Substitutions in a nanobody against a springtail lectin domain

A tryptophan in a surface loop is the most distinctive residue of the site studied here, which also includes several glutamates and a stretch of small residues. The target is a ricin B lectin domain-containing protein from Entomobryomorpha, and the binder is a nanobody of 123 residues. All structures and effects on binding come from computation, and none has been checked by experiment.

Target sequence: MGTRVIKLLVHFTVLCILCSNSNAETDFEDGKFFIVSSVATGKAMTLSGGPTFPKGASVVTSAWIARDTQTWLALAESSKKEGRVIGGSKKFVLIPQQQSWNWKDFVSNGDVNITLETLPPNTMVLTLDSTAVNLTQEVYADESSQKWVVEDVGEGEVLIKNWGNQQCIRNFDHKNLNFLENIRKRIDNFFGVFRKKKPSPLGTLACASEDISERWTLEPAYVLNFKSG

Starting nanobody: QVQLVESGGGLVQAGGSLRLSCAASGRTSRIRVMGWFRQAPGKERESVAAIITRSGYAHYADSVKGRFTISRDNSKNTVYLQMNSLKPEDTAVYYCAASLRFGFDFEGFYDYWGQGTQVTVSS

Numbering runs sequentially along each chain and follows no antibody scheme. In the starting model, the binder's Arg32 in CDR1 and Arg54 in CDR2 pair with the target's Glu157. The rest of the CDR2 contacts lie along target Ala40, Thr41 and Lys43, while CDR3 spreads phenylalanines from target Ser37 to Trp64. Each candidate is made from the working design, the best so far, and compared with it.

The first candidate, R32A, is a far poorer predicted binder. Arg32 forms a salt bridge with the target's Glu157 and a hydrogen bond to the backbone of Glu155. Alanine has neither the charge nor the reach for this, and the model finds no reliable placement for the nanobody. The arginine probably serves as an anchor, and it stays.

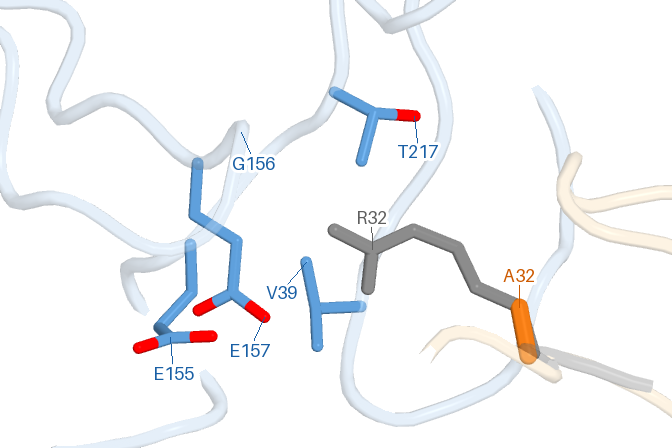
R32A overlaid on the earlier pose near target Glu155 and Glu157, with the old side chain gray, the new one orange and target residues blue. Throughout, dashed lines are the polar contacts of just the one model drawn; the text follows the consensus of the predictions, so the two can differ.

Y57F/F106W ranks far lower. In the working design, Tyr57 of CDR2 rests against the target's Thr41 and Lys43, and Phe106 of CDR3 against Ile6 and Trp64. One substitution removes a hydroxyl and the other enlarges a ring. With no trustworthy pose to inspect, the loss cannot be assigned to either.

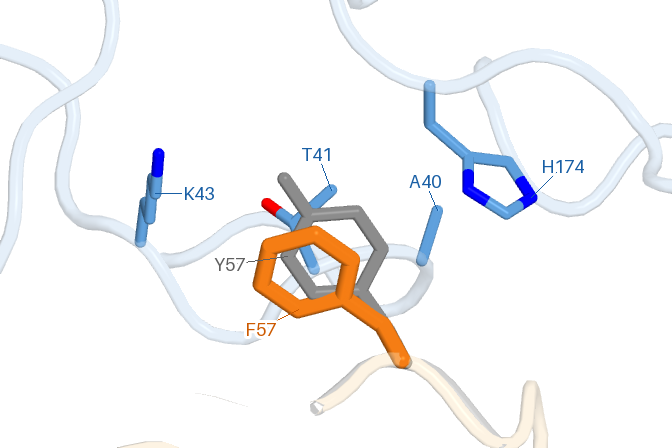
Y57F overlaid on the earlier pose beside target Thr41 and Lys43.

A58T/D105G is favored by the calculation. Position 58 in CDR2 makes no lasting target contact with either side chain. Asp105 in CDR3 only grazes the target's Ala63 and Trp64, and glycine has no consistent contact there. The new contacts appear next door, where the binder's Phe104 meets target Ala63 and Phe106 meets Leu8. Glycine may let the loop settle differently, although the two substitutions are not tested apart. Both enter the working design.

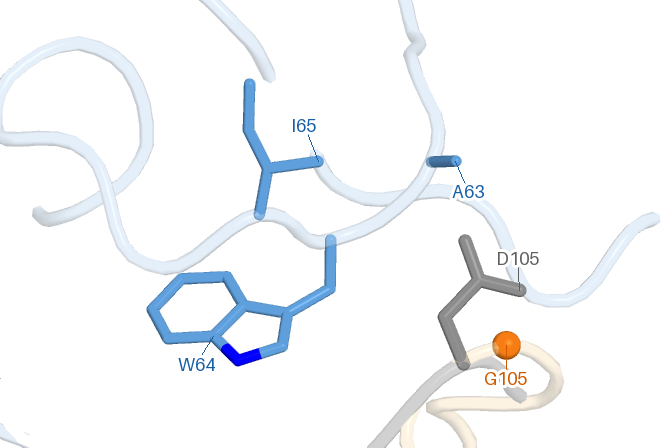
D105G near target Ala63, Trp64 and Ile65.

With F106L, the ranking is essentially unchanged. Phenylalanine lies against the target's Leu8 and Trp64, and leucine keeps only the tryptophan. A smaller hydrophobic side chain seems sufficient at this position, but it brings no advantage and is not adopted here.

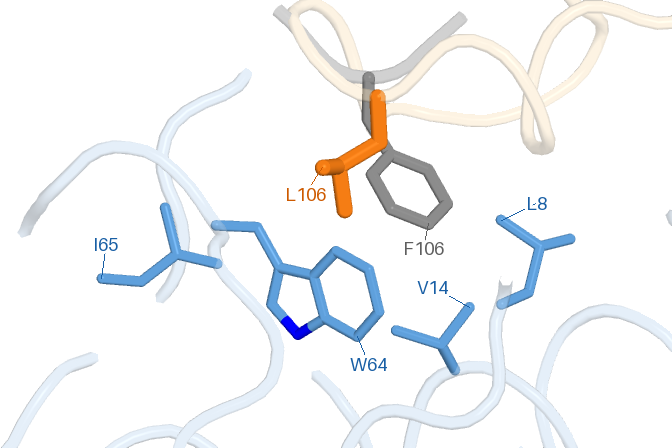
F106L with target Leu8, Val14, Trp64 and Ile65.

R101W ranks much worse. Arg101 in CDR3 lies along the target's Glu219 and forms a salt bridge with it. Tryptophan replaces a flexible, positive side chain with a rigid, neutral one, and the binding mode becomes uncertain. Lost charge pairing, added bulk or both could be responsible.

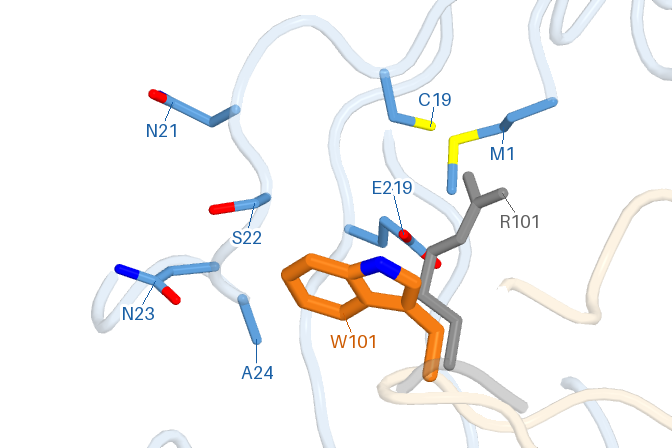
R101W overlaid on the earlier pose near target Asn21, Ser22 and Glu219.

For D111M, predicted binding stays about level. Asp111 in CDR3 has no persistent contact with the target, whereas methionine reaches the target's Asn21 and the nanobody shifts position. An added contact need not improve the complex as a whole, and the working design keeps its aspartate.

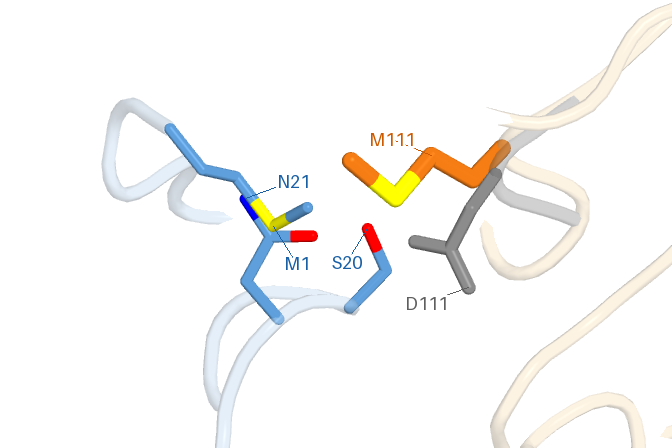
D111M near target Ser20 and Asn21.

The calculation strongly disfavors Y57R. Tyr57 sits against the target's Thr41, and with arginine the model cannot settle on a pose. The target's Lys43 and Lys175 are nearby, so a long, positive side chain may be poorly suited to this neighborhood.

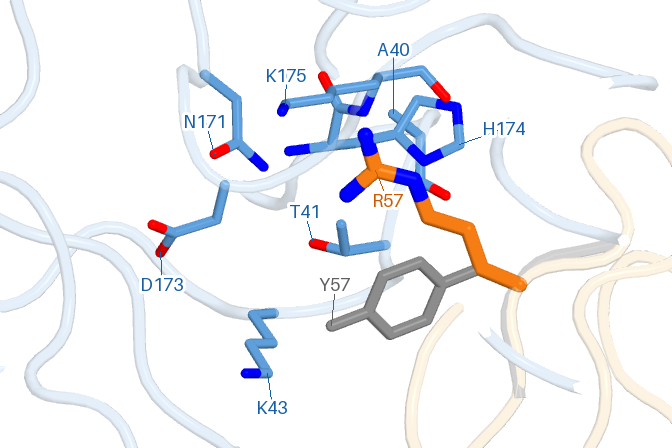
Y57R overlaid on the earlier pose among target Thr41, Lys43, Asp173 and Lys175.

F102N is a better predicted binder. The phenylalanine in CDR3 covers the target's Ser37, Val39, Gly42 and Thr217. Asparagine keeps the contact with Thr217 and hydrogen-bonds to the backbone of Ser38, while its own backbone bonds to Ser37 and Glu219. The smaller residue plausibly lets the loop approach polar groups on these target strands. The gain comes even though the binder's Phe106 loses contact with target Trp64, and Asn102 is carried forward.

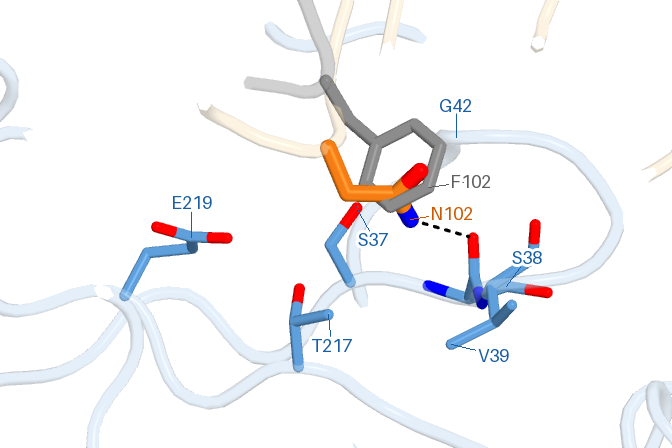
F102N among target Ser37, Ser38, Thr217 and Glu219.

R54Q ranks far lower. Arg54 touches the target's Val39 and Ile212 and forms a salt bridge with Glu157, despite the like charge of target Arg215 close by. Glutamine instead hydrogen-bonds to the backbone of Thr41, with the nanobody in a different pose. Whatever is gained by removing the repulsion, the arginine's pairing and reach appear to matter more.

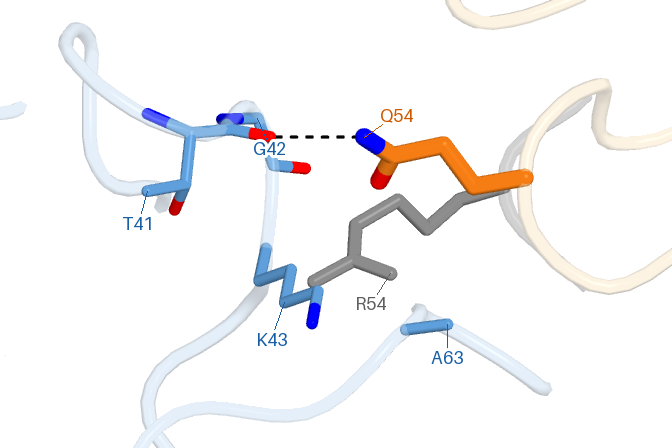
R54Q near target Thr41, Gly42 and Lys43, with the earlier binder overlaid on the new pose.

L100F/F106L, both in CDR3, ranks higher. Leu100 touches the target's Ser22, but phenylalanine there holds no regular contact. Position 106 moves from target Ala66 to Ile65, a reasonable hydrophobic partner for leucine, and the binder's Arg101 gains a hydrogen bond to the backbone of target Ile17. F106L alone was neutral in an earlier design, but the background has since changed, so neither substitution can take the credit. The pair may act through loop shape, and both join the working design.

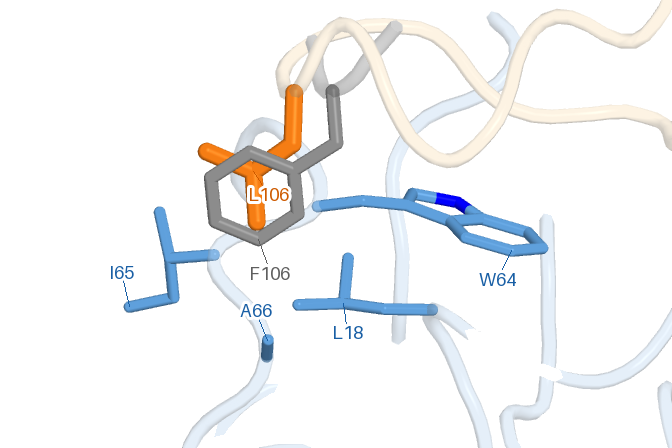
F106L with target Trp64, Ile65 and Ala66.

Y57T ranks about the same. By this stage Tyr57 contacts the target's Thr41, His174 and Lys175 and hydrogen-bonds to Asp173. Threonine keeps Thr41 and hydrogen-bonds to His174 and the backbone of Ala40, while the binder's Phe104 gains a backbone-to-backbone bond with target Gly42. One set of polar contacts seems to compensate for the other, so the ring is apparently dispensable. Tyrosine remains in the working design.

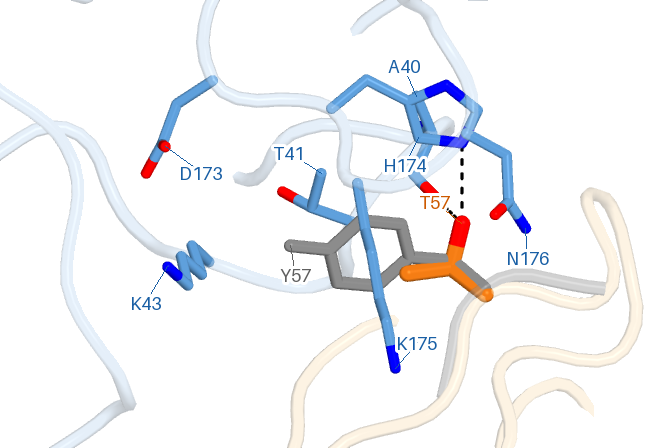
Y57T among target Ala40, Thr41, Asp173 and His174.

Y57R/F109G is heavily disfavored. It replaces the tyrosine bonded to the target's Asp173 and removes the CDR3 ring that rests on target Ile17 and Trp64. No credible pose emerges. Because Y57R alone was already very damaging in an earlier design, this candidate says little about Phe109 itself.

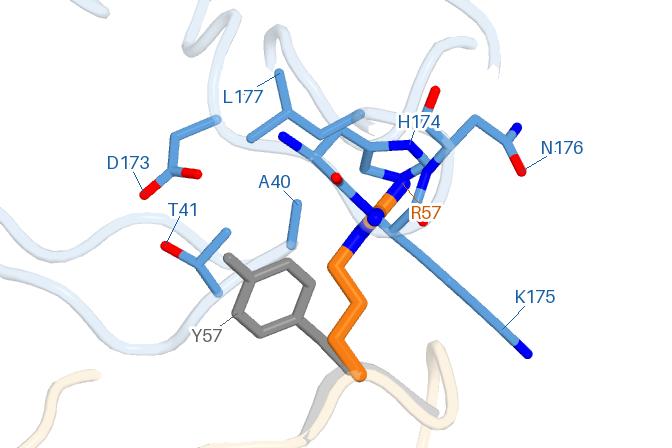
Y57R overlaid on the earlier pose near target Asp173, His174 and Lys175.

N102Y/D111Q is a much poorer predicted binder. Tyr102 keeps a backbone bond to the target's Ser37, touches Val39 and Thr217 and hydrogen-bonds to Glu157, but the bonds to Ser38 and Glu219 disappear. Gln111 merely brushes target Ser22. The pose shifts, and although the binder's Leu106 reaches target Trp64, Arg32 loses its hold on Glu155 and Glu157, and Arg101 its bond to Ile17. Tyrosine may be displacing Arg32 from the glutamate, though a contribution from D111Q cannot be excluded.

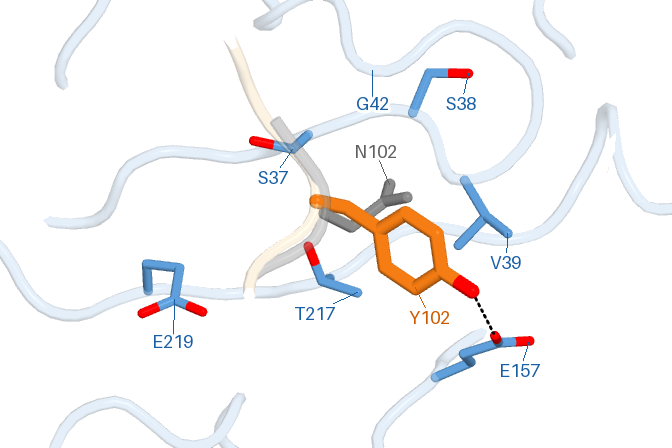
N102Y among target Ser37, Val39, Glu157 and Thr217.

R54K/R101A ranks far worse. In the working design, Arg54 forms salt bridges with the target's Glu155 and Glu157, and Arg101 lies against Glu219 while bonding to the backbone of Ile17. Lysine preserves charge but lacks arginine's broad hydrogen-bonding head, and alanine removes nearly the whole side chain. The model yields no dependable complex, and the cost cannot be divided between the substitutions.

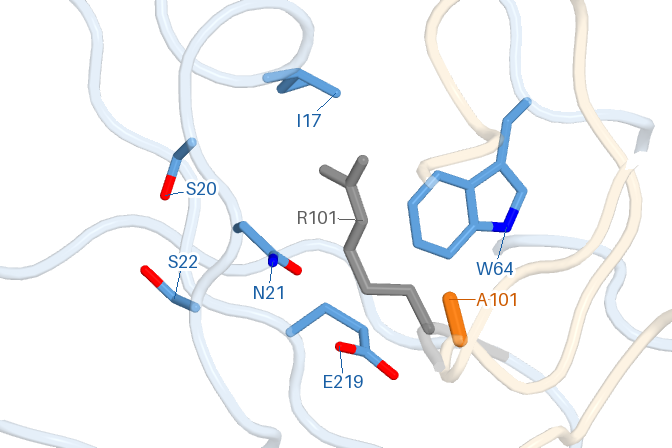
R101A overlaid on the earlier pose near target Ile17 and Glu219.

The best design overall carries A58T/L100F/F102N/D105G/F106L. It ranks far higher than the starting nanobody, and its interface is modeled with confidence.

Final nanobody: QVQLVESGGGLVQAGGSLRLSCAASGRTSRIRVMGWFRQAPGKERESVAAIITRSGYTHYADSVKGRFTISRDNSKNTVYLQMNSLKPEDTAVYYCAASFRNGFGLEGFYDYWGQGTQVTVSS

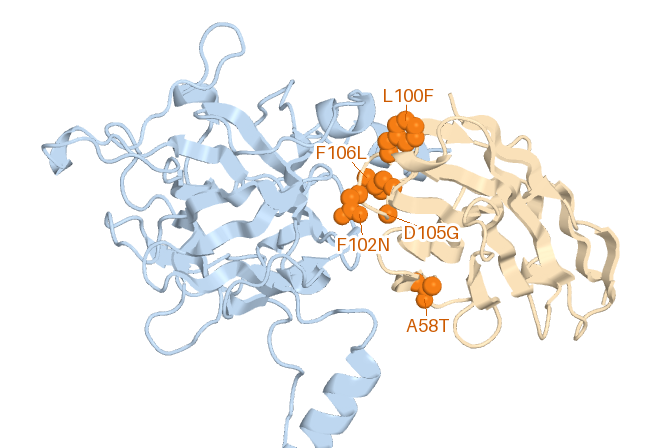
The final complex, with the target pale blue, the binder pale orange and the side chains that differ from the start as orange spheres.

Against this target, the predictions favor arginines at binder positions 32 and 54, facing the target's Glu155 and Glu157, and at 101, beside Glu219. Every candidate that replaces one of them ranks far lower. At 102 they favor a small polar residue, asparagine, that can hydrogen-bond along the target strand at Ser37 and Ser38, in preference to an aromatic ring.

In CDR2, binder Ile52, Ser55 and His59 follow the target loop from Ala40 to Lys43, though none is varied here. Position 57 accepts tyrosine or threonine, both neutral and hydroxyl-bearing, and arginine is best avoided there. In CDR3, hydrophobic side chains at 104, 106 and 109 cover the region around target Trp64, with leucine sufficient at 106. Thr58, Phe100 and Gly105 are supported only as members of pairs and have no lasting target contacts. Above all, the predictions discourage trading the arginines' charge pairing for new contacts elsewhere.